User: The target is a MarR family transcriptional regulator from Halorubrum, possibly just one domain of it: MDRINKTDFKILEALADGERNIAANIALEIDANRGYINNRFSYLLSRDLVQRVGPKERSGLYQITEKGEVAVEHKQKYINDTVDNFESFVEDRLSEQTDSG
The starting binder is this nanobody: DVQLVESGGGLVQAGGSLRLSCAASGFTFSDYNMYWGRQAPGKGREWVSGILADGDIAAYASSVKGRFTISRDNAKNTLYLQMNNLKPEDTALYYCVKDPFPADDDSTDPSAQFYWGQGTQVTVSS

Computed backbone of the complex, before any changes:
Amino acid sequence: MDRINKTDFKILEALADGERNIAANIALEIDANRGYINNRFSYLLSRDLVQRVGPKERSGLYQITEKGEVAVEHKQKYINDTVDNFESFVEDRLSEQTDSG
Amino acid sequence: DVQLVESGGGLVQAGGSLRLSCAASGFTFSDYNMYWGRQAPGKGREWVSGILADGDIAAYASSVKGRFTISRDNAKNTLYLQMNNLKPEDTALYYCVKDPFPADDDSTDPSAQFYWGQGTQVTVSS
């Protein structure tokens, strides 16, 4: 798995309202290949940026996590290339939020 | 062969309602999540709504949330879209869309594509 990419941000933004959504809805919304979206959801799951919430393990229903919300919030730092490792930056911000809680 | 036959479109005044239907055949309808998409004149295709194979959970594009309701009747192999409080910007060709994968399948096959029906025209006049 590489780093978070442009498609991953589109997925996270589609989930940014915190509501549950079907992965295929997102594929249709962003005009992405159906199989590729499953691949990116696997990546996003492995990085804890999204979570499964469906009634079946593989129903295709997901929700953004707190970490994913932080990533979306700081997307501009990714776009502007102002941090060396965006995921580490996101993890640091997430740790600050949970510690200061 | 997969067949998706949409109906129920027409001309309606703003604020009106329409109910679209999609008769599905050629596959086990209850195994697949299903979707509605649309294409306005001169625009790309846009997702409208989707519903899980068992009908339990649905999701909507923000532009239609609260106005449109997707549903399905697995005994009749039929997908529905109830459209209320229609606006001129809802004018589009509306498509029934089938997932290429069964609901519990995490395939990453890059050659698999959504199946789109022929569409039914909805025209909302101001």
Where do they meet?

Advisor: Counting sequentially along each chain, without antibody numbering, the site centers on the target's helical residues Ala24, Asn25, Ala27, Leu28 and Arg34. The binder's Tyr35, Trp47 and Phe114 gather around Leu28. Its CDR2 lies against the target's Arg20, Ile22 and Leu61, while CDR3 reaches Arg34, Asn38, Arg52 and Arg58. Every structure and binding outcome here is a prediction from a modeled interface, not a measurement.

User: In what direction, if any, would the binder mutations Asp99Asn and Phe114Tyr move predicted binding?

Advisor: Sharply downward. In CDR3, Asp99 forms a salt bridge with the target's Arg34, and Phe114 rests against Ala24, Ala27, Leu28 and Arg34. The candidate has no reliable placement. Either the lost charge or the added hydroxyl could be responsible, and the starting binder remains the working design.

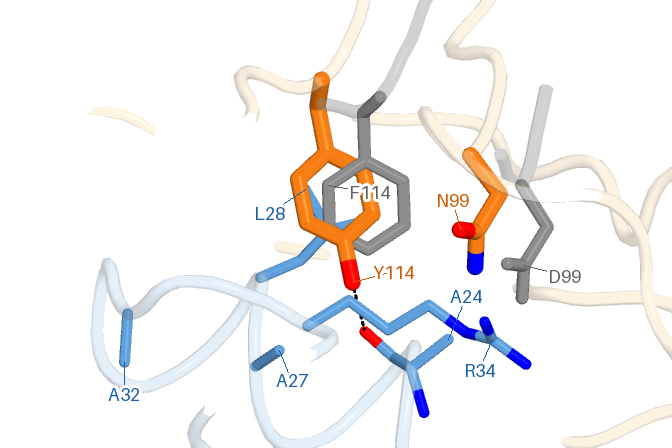
Asp99Asn and Phe114Tyr near the target's Ala24, Leu28 and Arg34, with old side chains gray, new ones orange and target residues blue. Dashes in these pictures mark polar contacts in a single prediction; the text goes by what most predictions agree on, which may be fewer bonds.

User: Do Ile57Glu and Asp104Glu do anything to binding?

Advisor: Yes, they are predicted to strengthen it. In CDR2, Glu57 keeps isoleucine's contacts with the target's Arg20 and Leu61 and adds a salt bridge to Arg20. In CDR3, Asp104 only grazes the target's Arg58, whereas the longer Glu104 lies against it and makes a backbone hydrogen bond. The binder's Leu52 also gains contact with Leu61. Either mutation may contribute, and both enter the working design.

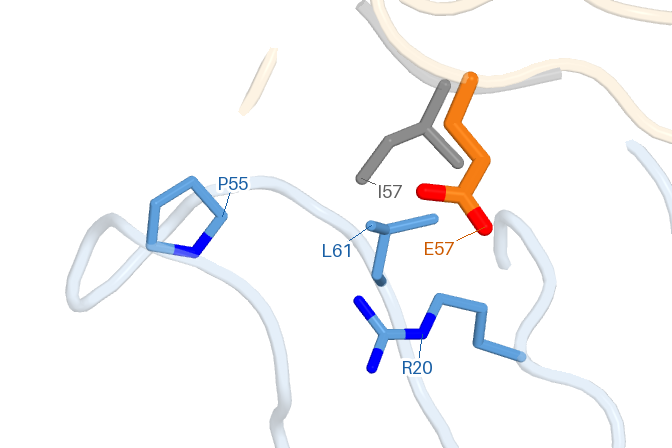
Ile57Glu with the target's Arg20, Pro55 and Leu61.

User: Up, down or flat: how do Glu104Trp and Phe114Tyr affect predicted binding?

Advisor: Far down. Tryptophan replaces the acid beside the target's Arg58, and tyrosine again brings a hydroxyl to the Leu28 patch. No dependable complex emerges, so the two effects can't be separated. Neither is kept.

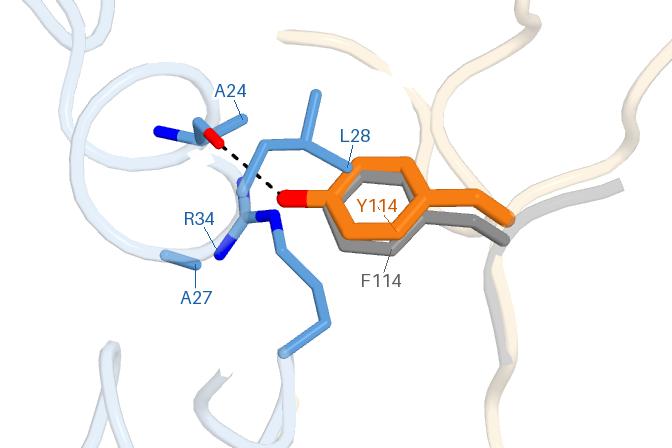
Phe114Tyr beside the target's Ala24, Ala27, Leu28 and Arg34.

User: Is binding preserved with Tyr35Trp?

Advisor: No, it is predicted to be greatly reduced. Tyr35, in CDR1, sits against the target's Ala24, Asn25 and Leu28. With tryptophan the binder finds no convincing position, perhaps because the larger ring doesn't fit against this helix. Tyrosine stays.

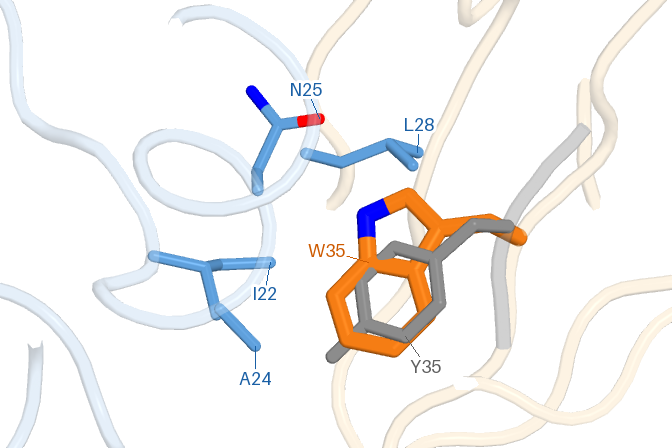
Tyr35Trp with the target's Ile22, Ala24, Asn25 and Leu28.

User: What is the predicted consequence of Pro102Tyr with Phe114Asp?

Advisor: Decline, and a steep one. Pro102 has no steady target contact, though it may shape CDR3. Aspartate at 114 swaps a ring for a charge against the target's nonpolar Ala24, Ala27 and Leu28, which is usually costly. The binding mode becomes uncertain, neither mutation can be singled out, and both are dropped.

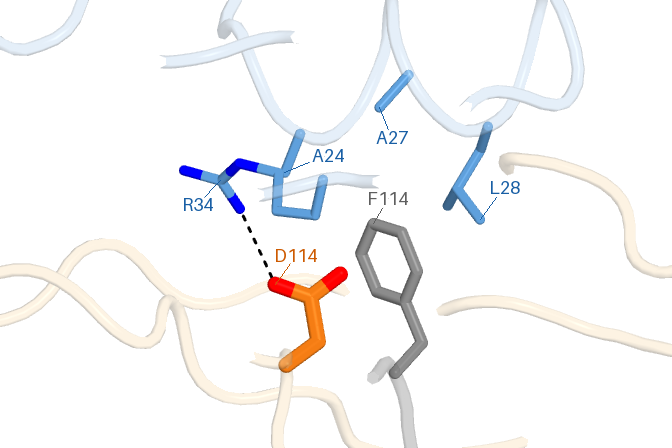
Phe114Asp near the target's Ala24, Ala27, Leu28 and Arg34.

User: Which way, if any, would Asp109Gln move binding?

Advisor: Downward, by prediction. Both residues at this CDR3 position only brush the target's Asn33 and Gly35, so the contacts don't explain the loss. The working design keeps aspartate.

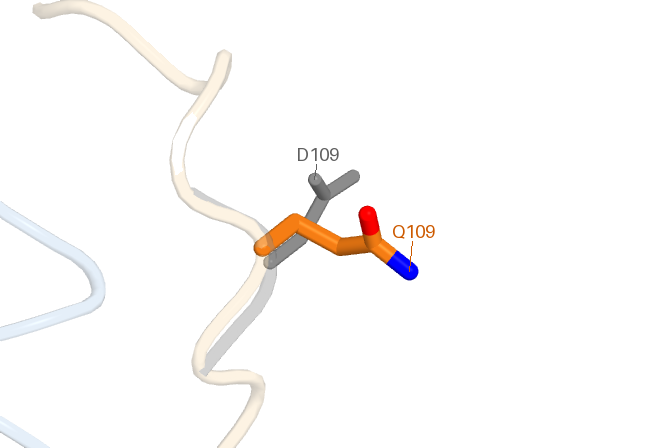
Asp109Gln, with no target residue close enough to draw.

User: Does Ser107Phe change binding at all?

Advisor: Yes, it greatly weakens predicted binding. The backbone hydrogen bond from 107 to the target's Asn38 survives, but the neighboring CDR3 contacts shift. Glu104 loses its hold on the target's Arg58 and Asp106 loses its salt bridge to Arg52, while Asp105 pairs with both arginines. The bulky ring seems to rearrange the loop without gaining a contact of its own. Serine stays.

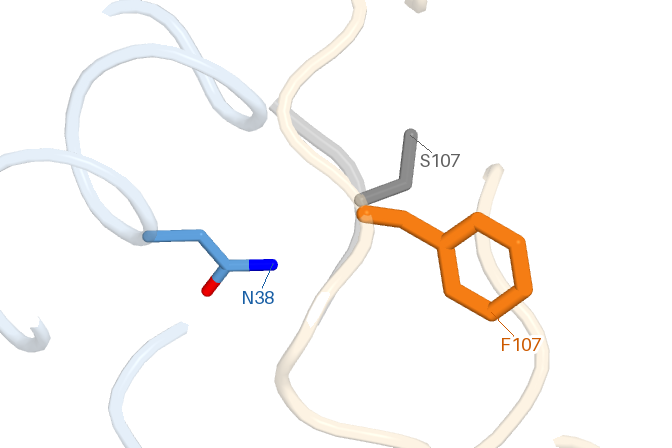
Ser107Phe beside the target's Asn38.

User: Is predicted binding up, down or flat with Phe114Leu?

Advisor: Down, by a lot. Leucine still touches the target's Leu28 but misses Ala24, Ala27 and Arg34. The binder's Tyr35 trades Leu28 for Ile22, Trp47 gains Asn21 but loses its hydrogen bond to Asn25, and Leu52 leaves Leu61. Being hydrophobic appears insufficient here, since the side chain must also span the patch. The mutation is discarded.

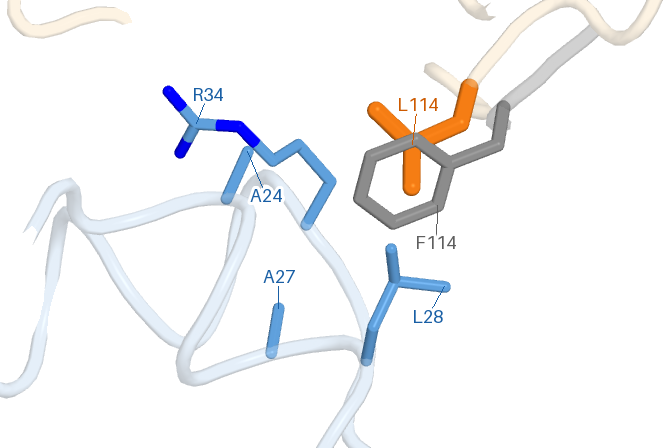
Phe114Leu with the target's Ala24, Ala27, Leu28 and Arg34.

User: Does binding hold up with Asp99Trp and Phe114Tyr?

Advisor: No, the prediction falls steeply, with no trustworthy arrangement of the two chains. Tryptophan cannot replace Asp99's salt bridge to the target's Arg34, but the accompanying tyrosine obscures what that costs. Neither is carried forward.

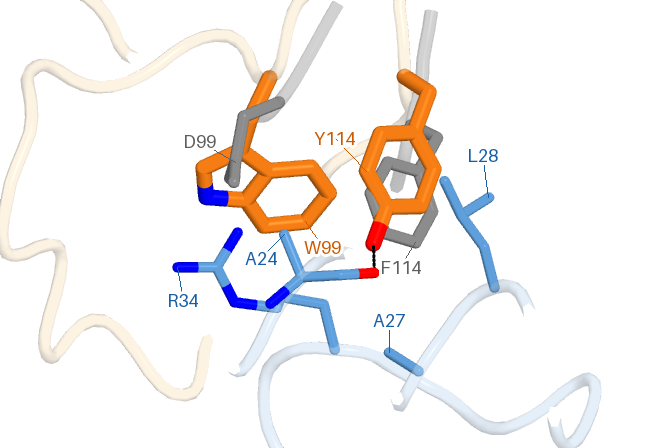
Asp99Trp and Phe114Tyr near the target's Ala24, Leu28 and Arg34.

User: What verdict describes the predicted effect of Phe114Tyr alone?

Advisor: Collapse. A single hydroxyl on the ring that covers the target's Ala24, Ala27, Leu28 and Arg34 leaves the binder without a reliable placement. It may lack room or a hydrogen-bonding partner. This could account for the earlier Tyr114 candidates, which therefore say little about positions 99 and 104. Phenylalanine stays.

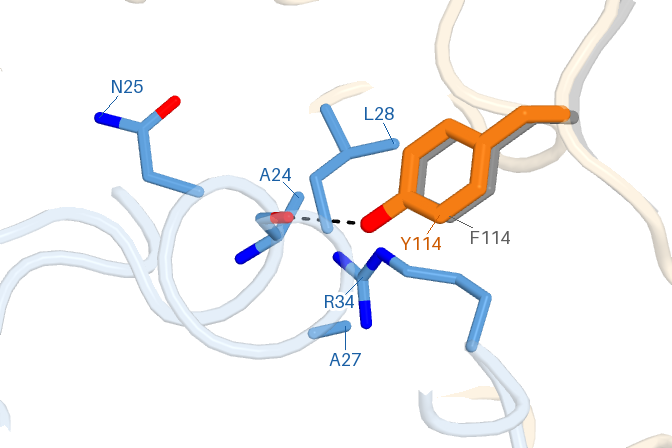
Phe114Tyr among the target's Ala24, Asn25, Ala27, Leu28 and Arg34.

User: In what direction would Leu52Ile and Glu104Asp move predicted binding?

Advisor: Upward. In CDR2, Ile52 retains leucine's contacts with the target's Ile22 and Leu61 and adds Pro55, suggesting that its branching suits this nonpolar surface. Asp104, the starting residue, keeps the backbone hydrogen bond to the target's Arg58 but gives up glutamate's packing. The binder's Asn33 also gains a hydrogen bond to the backbone of the target's Ser59. Credit can't be divided, and both mutations join the working design.

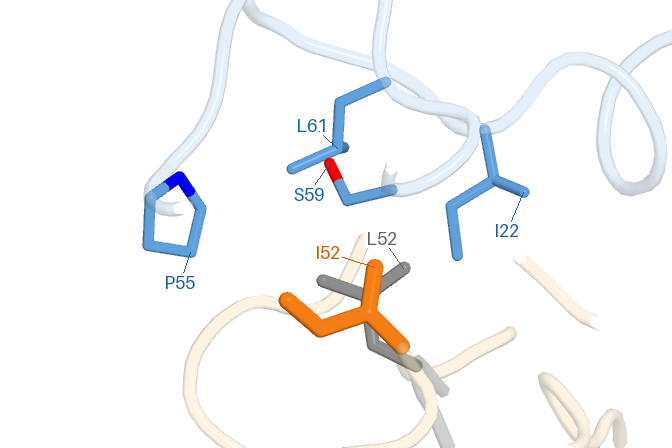
Leu52Ile with the target's Ile22, Pro55, Ser59 and Leu61.

User: Do Tyr35Trp and Phe114Gly have any effect on binding?

Advisor: Yes, a large predicted weakening. Tyr35 now touches the target's Ile22 as well as Ala24, Asn25 and Leu28. Tryptophan enlarges it, while glycine removes the ring at 114 that shares this helix. No credible complex forms, so the added bulk apparently can't make up for the missing ring. Both are left out.

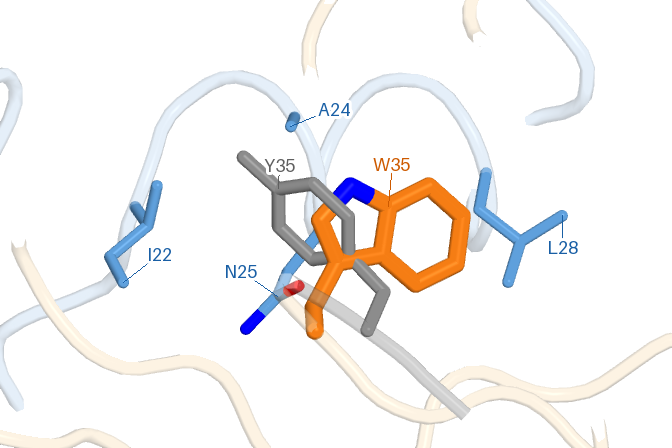
Tyr35Trp near the target's Ile22, Ala24, Asn25 and Leu28.

User: Up, down or flat for Asp104Thr with Phe114Ala?

Advisor: Far down in the prediction, with the binder's position unresolved. Threonine removes a charge near the target's Arg58, and alanine is probably too short to cover the Leu28 patch. Their shares are unknown, and the working design is unchanged.

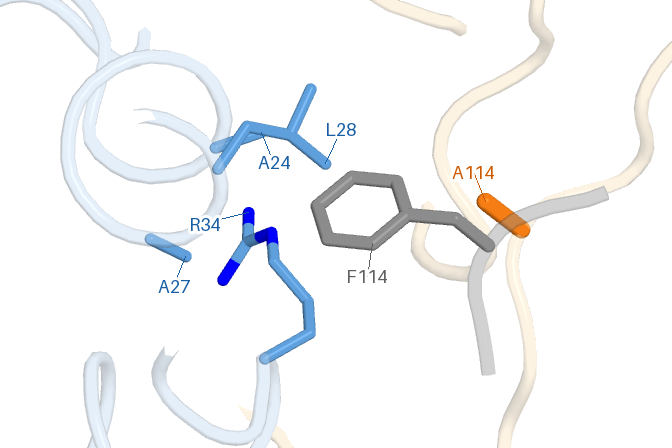
Phe114Ala beside the target's Ala24, Ala27, Leu28 and Arg34.

User: Is binding maintained with Asp105Trp and Phe114Met?

Advisor: No, modeled binding is much reduced. Asp105 skims the target's Asn38 and Arg58, and tryptophan skims only Asn38. Met114 reaches Ala24, Leu28 and Arg34 but misses Ala27, and the binder's Gly50 loses a backbone hydrogen bond to the target's Asn25. Either mutation could be at fault, and neither is kept.

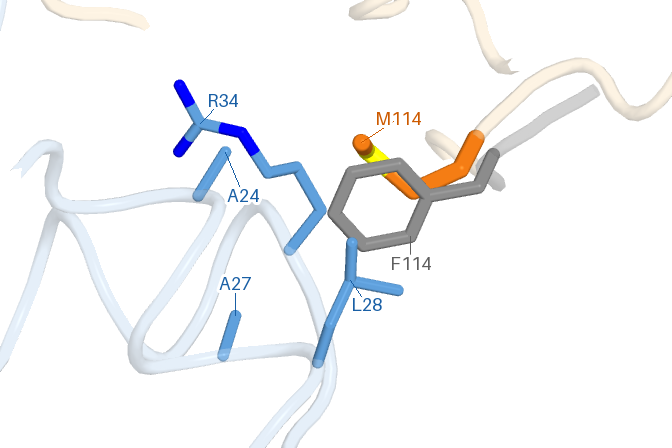
Phe114Met with the target's Ala24, Ala27, Leu28 and Arg34.

User: What is predicted for Tyr35Ile?

Advisor: Improvement. Isoleucine keeps the target's Ala24 and Leu28 while releasing Ile22 and Asn25. The binder's Asn33 picks up Ile22, and Trp47 gains contact with the target's Asn21 and moves its hydrogen bond from Asn25 to Glu29. Gly50's backbone bond to Asn25 is lost. A compact side chain may let the surfaces settle together better, which also fits tryptophan's poor showing. Ile35 enters the working design.

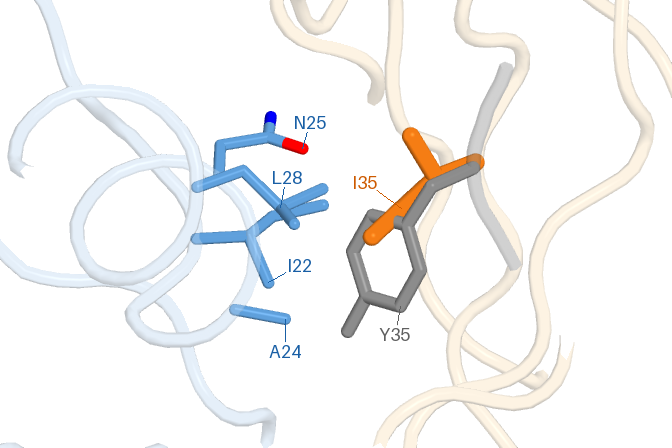
Tyr35Ile with the target's Ile22, Ala24, Asn25 and Leu28.

User: Which way would Pro110Gly and Phe114Met move binding?

Advisor: Neither way; the prediction stays about level. Gly110 keeps proline's hydrogen bond to the target's Asn33, which runs through the backbone. Met114 again covers the patch except for Ala27. The binder's Trp116 gains Leu28, Ile35 shifts from Leu28 to Ile22, and Ile52 loses Ile22. Methionine is thus tolerated here, though it is unclear whether Ile35, Gly110 or the absence of Trp105 makes the difference. The working design stands.

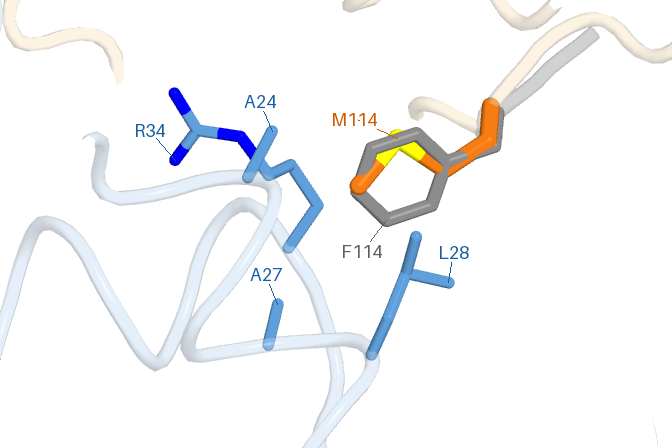
Phe114Met against the target's Ala24, Ala27, Leu28 and Arg34.

User: Does Asp105His do anything to binding?

Advisor: Not really, it is predicted to be neutral. Aspartate and histidine both make only glancing contact with the target's Asn38, so this CDR3 charge seems dispensable. The mutation isn't adopted.

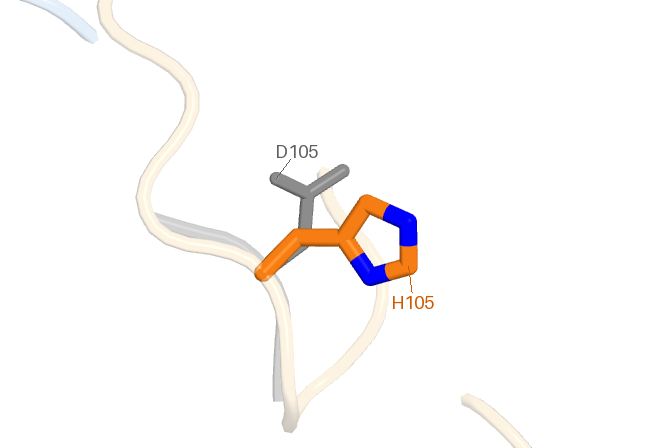
Asp105His, with no target residue near enough to show.

User: Which design comes out best overall?

Advisor: The one carrying Tyr35Ile, Leu52Ile and Ile57Glu, with position 104 back at aspartate. Its predicted binding is far better than the starting binder's, and its interface is modeled with confidence. Its sequence is: DVQLVESGGGLVQAGGSLRLSCAASGFTFSDYNMIWGRQAPGKGREWVSGIIADGDEAAYASSVKGRFTISRDNAKNTLYLQMNNLKPEDTALYYCVKDPFPADDDSTDPSAQFYWGQGTQVTVSS

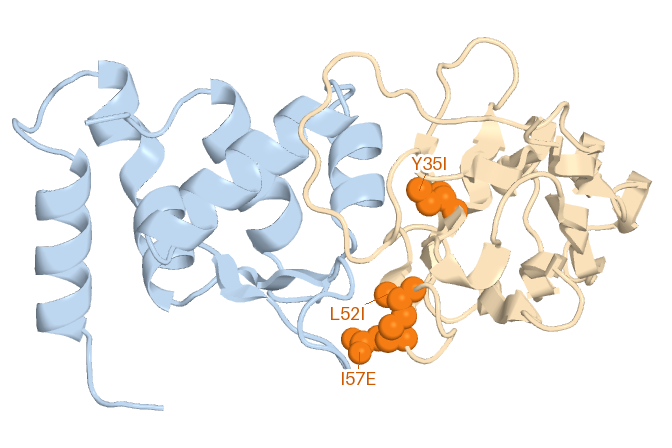
The whole final complex, with the target pale blue, the binder pale orange and side chains that differ from the start as orange spheres.

User: What does this target want from a binder?

Advisor: The predictions favor a close nonpolar fit around the target's Ala24, Ala27 and Leu28, supplied by phenylalanine at binder position 114, a compact isoleucine at 35 and the framework's Trp47. Methionine at 114 holds level in just one combination. Isoleucine at 52 appears to suit the target's Ile22, Pro55 and Leu61, though it is never tested alone.

Around that core, the favored design sets acids against the target's arginines: Glu57 with Arg20, Asp99 with Arg34, and Asp106 with Arg52 and Arg58. The binder's Lys65 pairs with the target's Glu19, although no candidate isolates the worth of any of these bridges. In CDR3, Pro100 and Phe101 lie against the target's Arg34, Thr108 meets Asn38 and Asn39, and positions 107 and 110 make backbone hydrogen bonds.

The predictions argue against tyrosine or leucine at 114, tryptophan at 35, phenylalanine at 107 and glutamine at 109. Tiny or charged residues at 114 also look unfavorable, though they appear only alongside other mutations.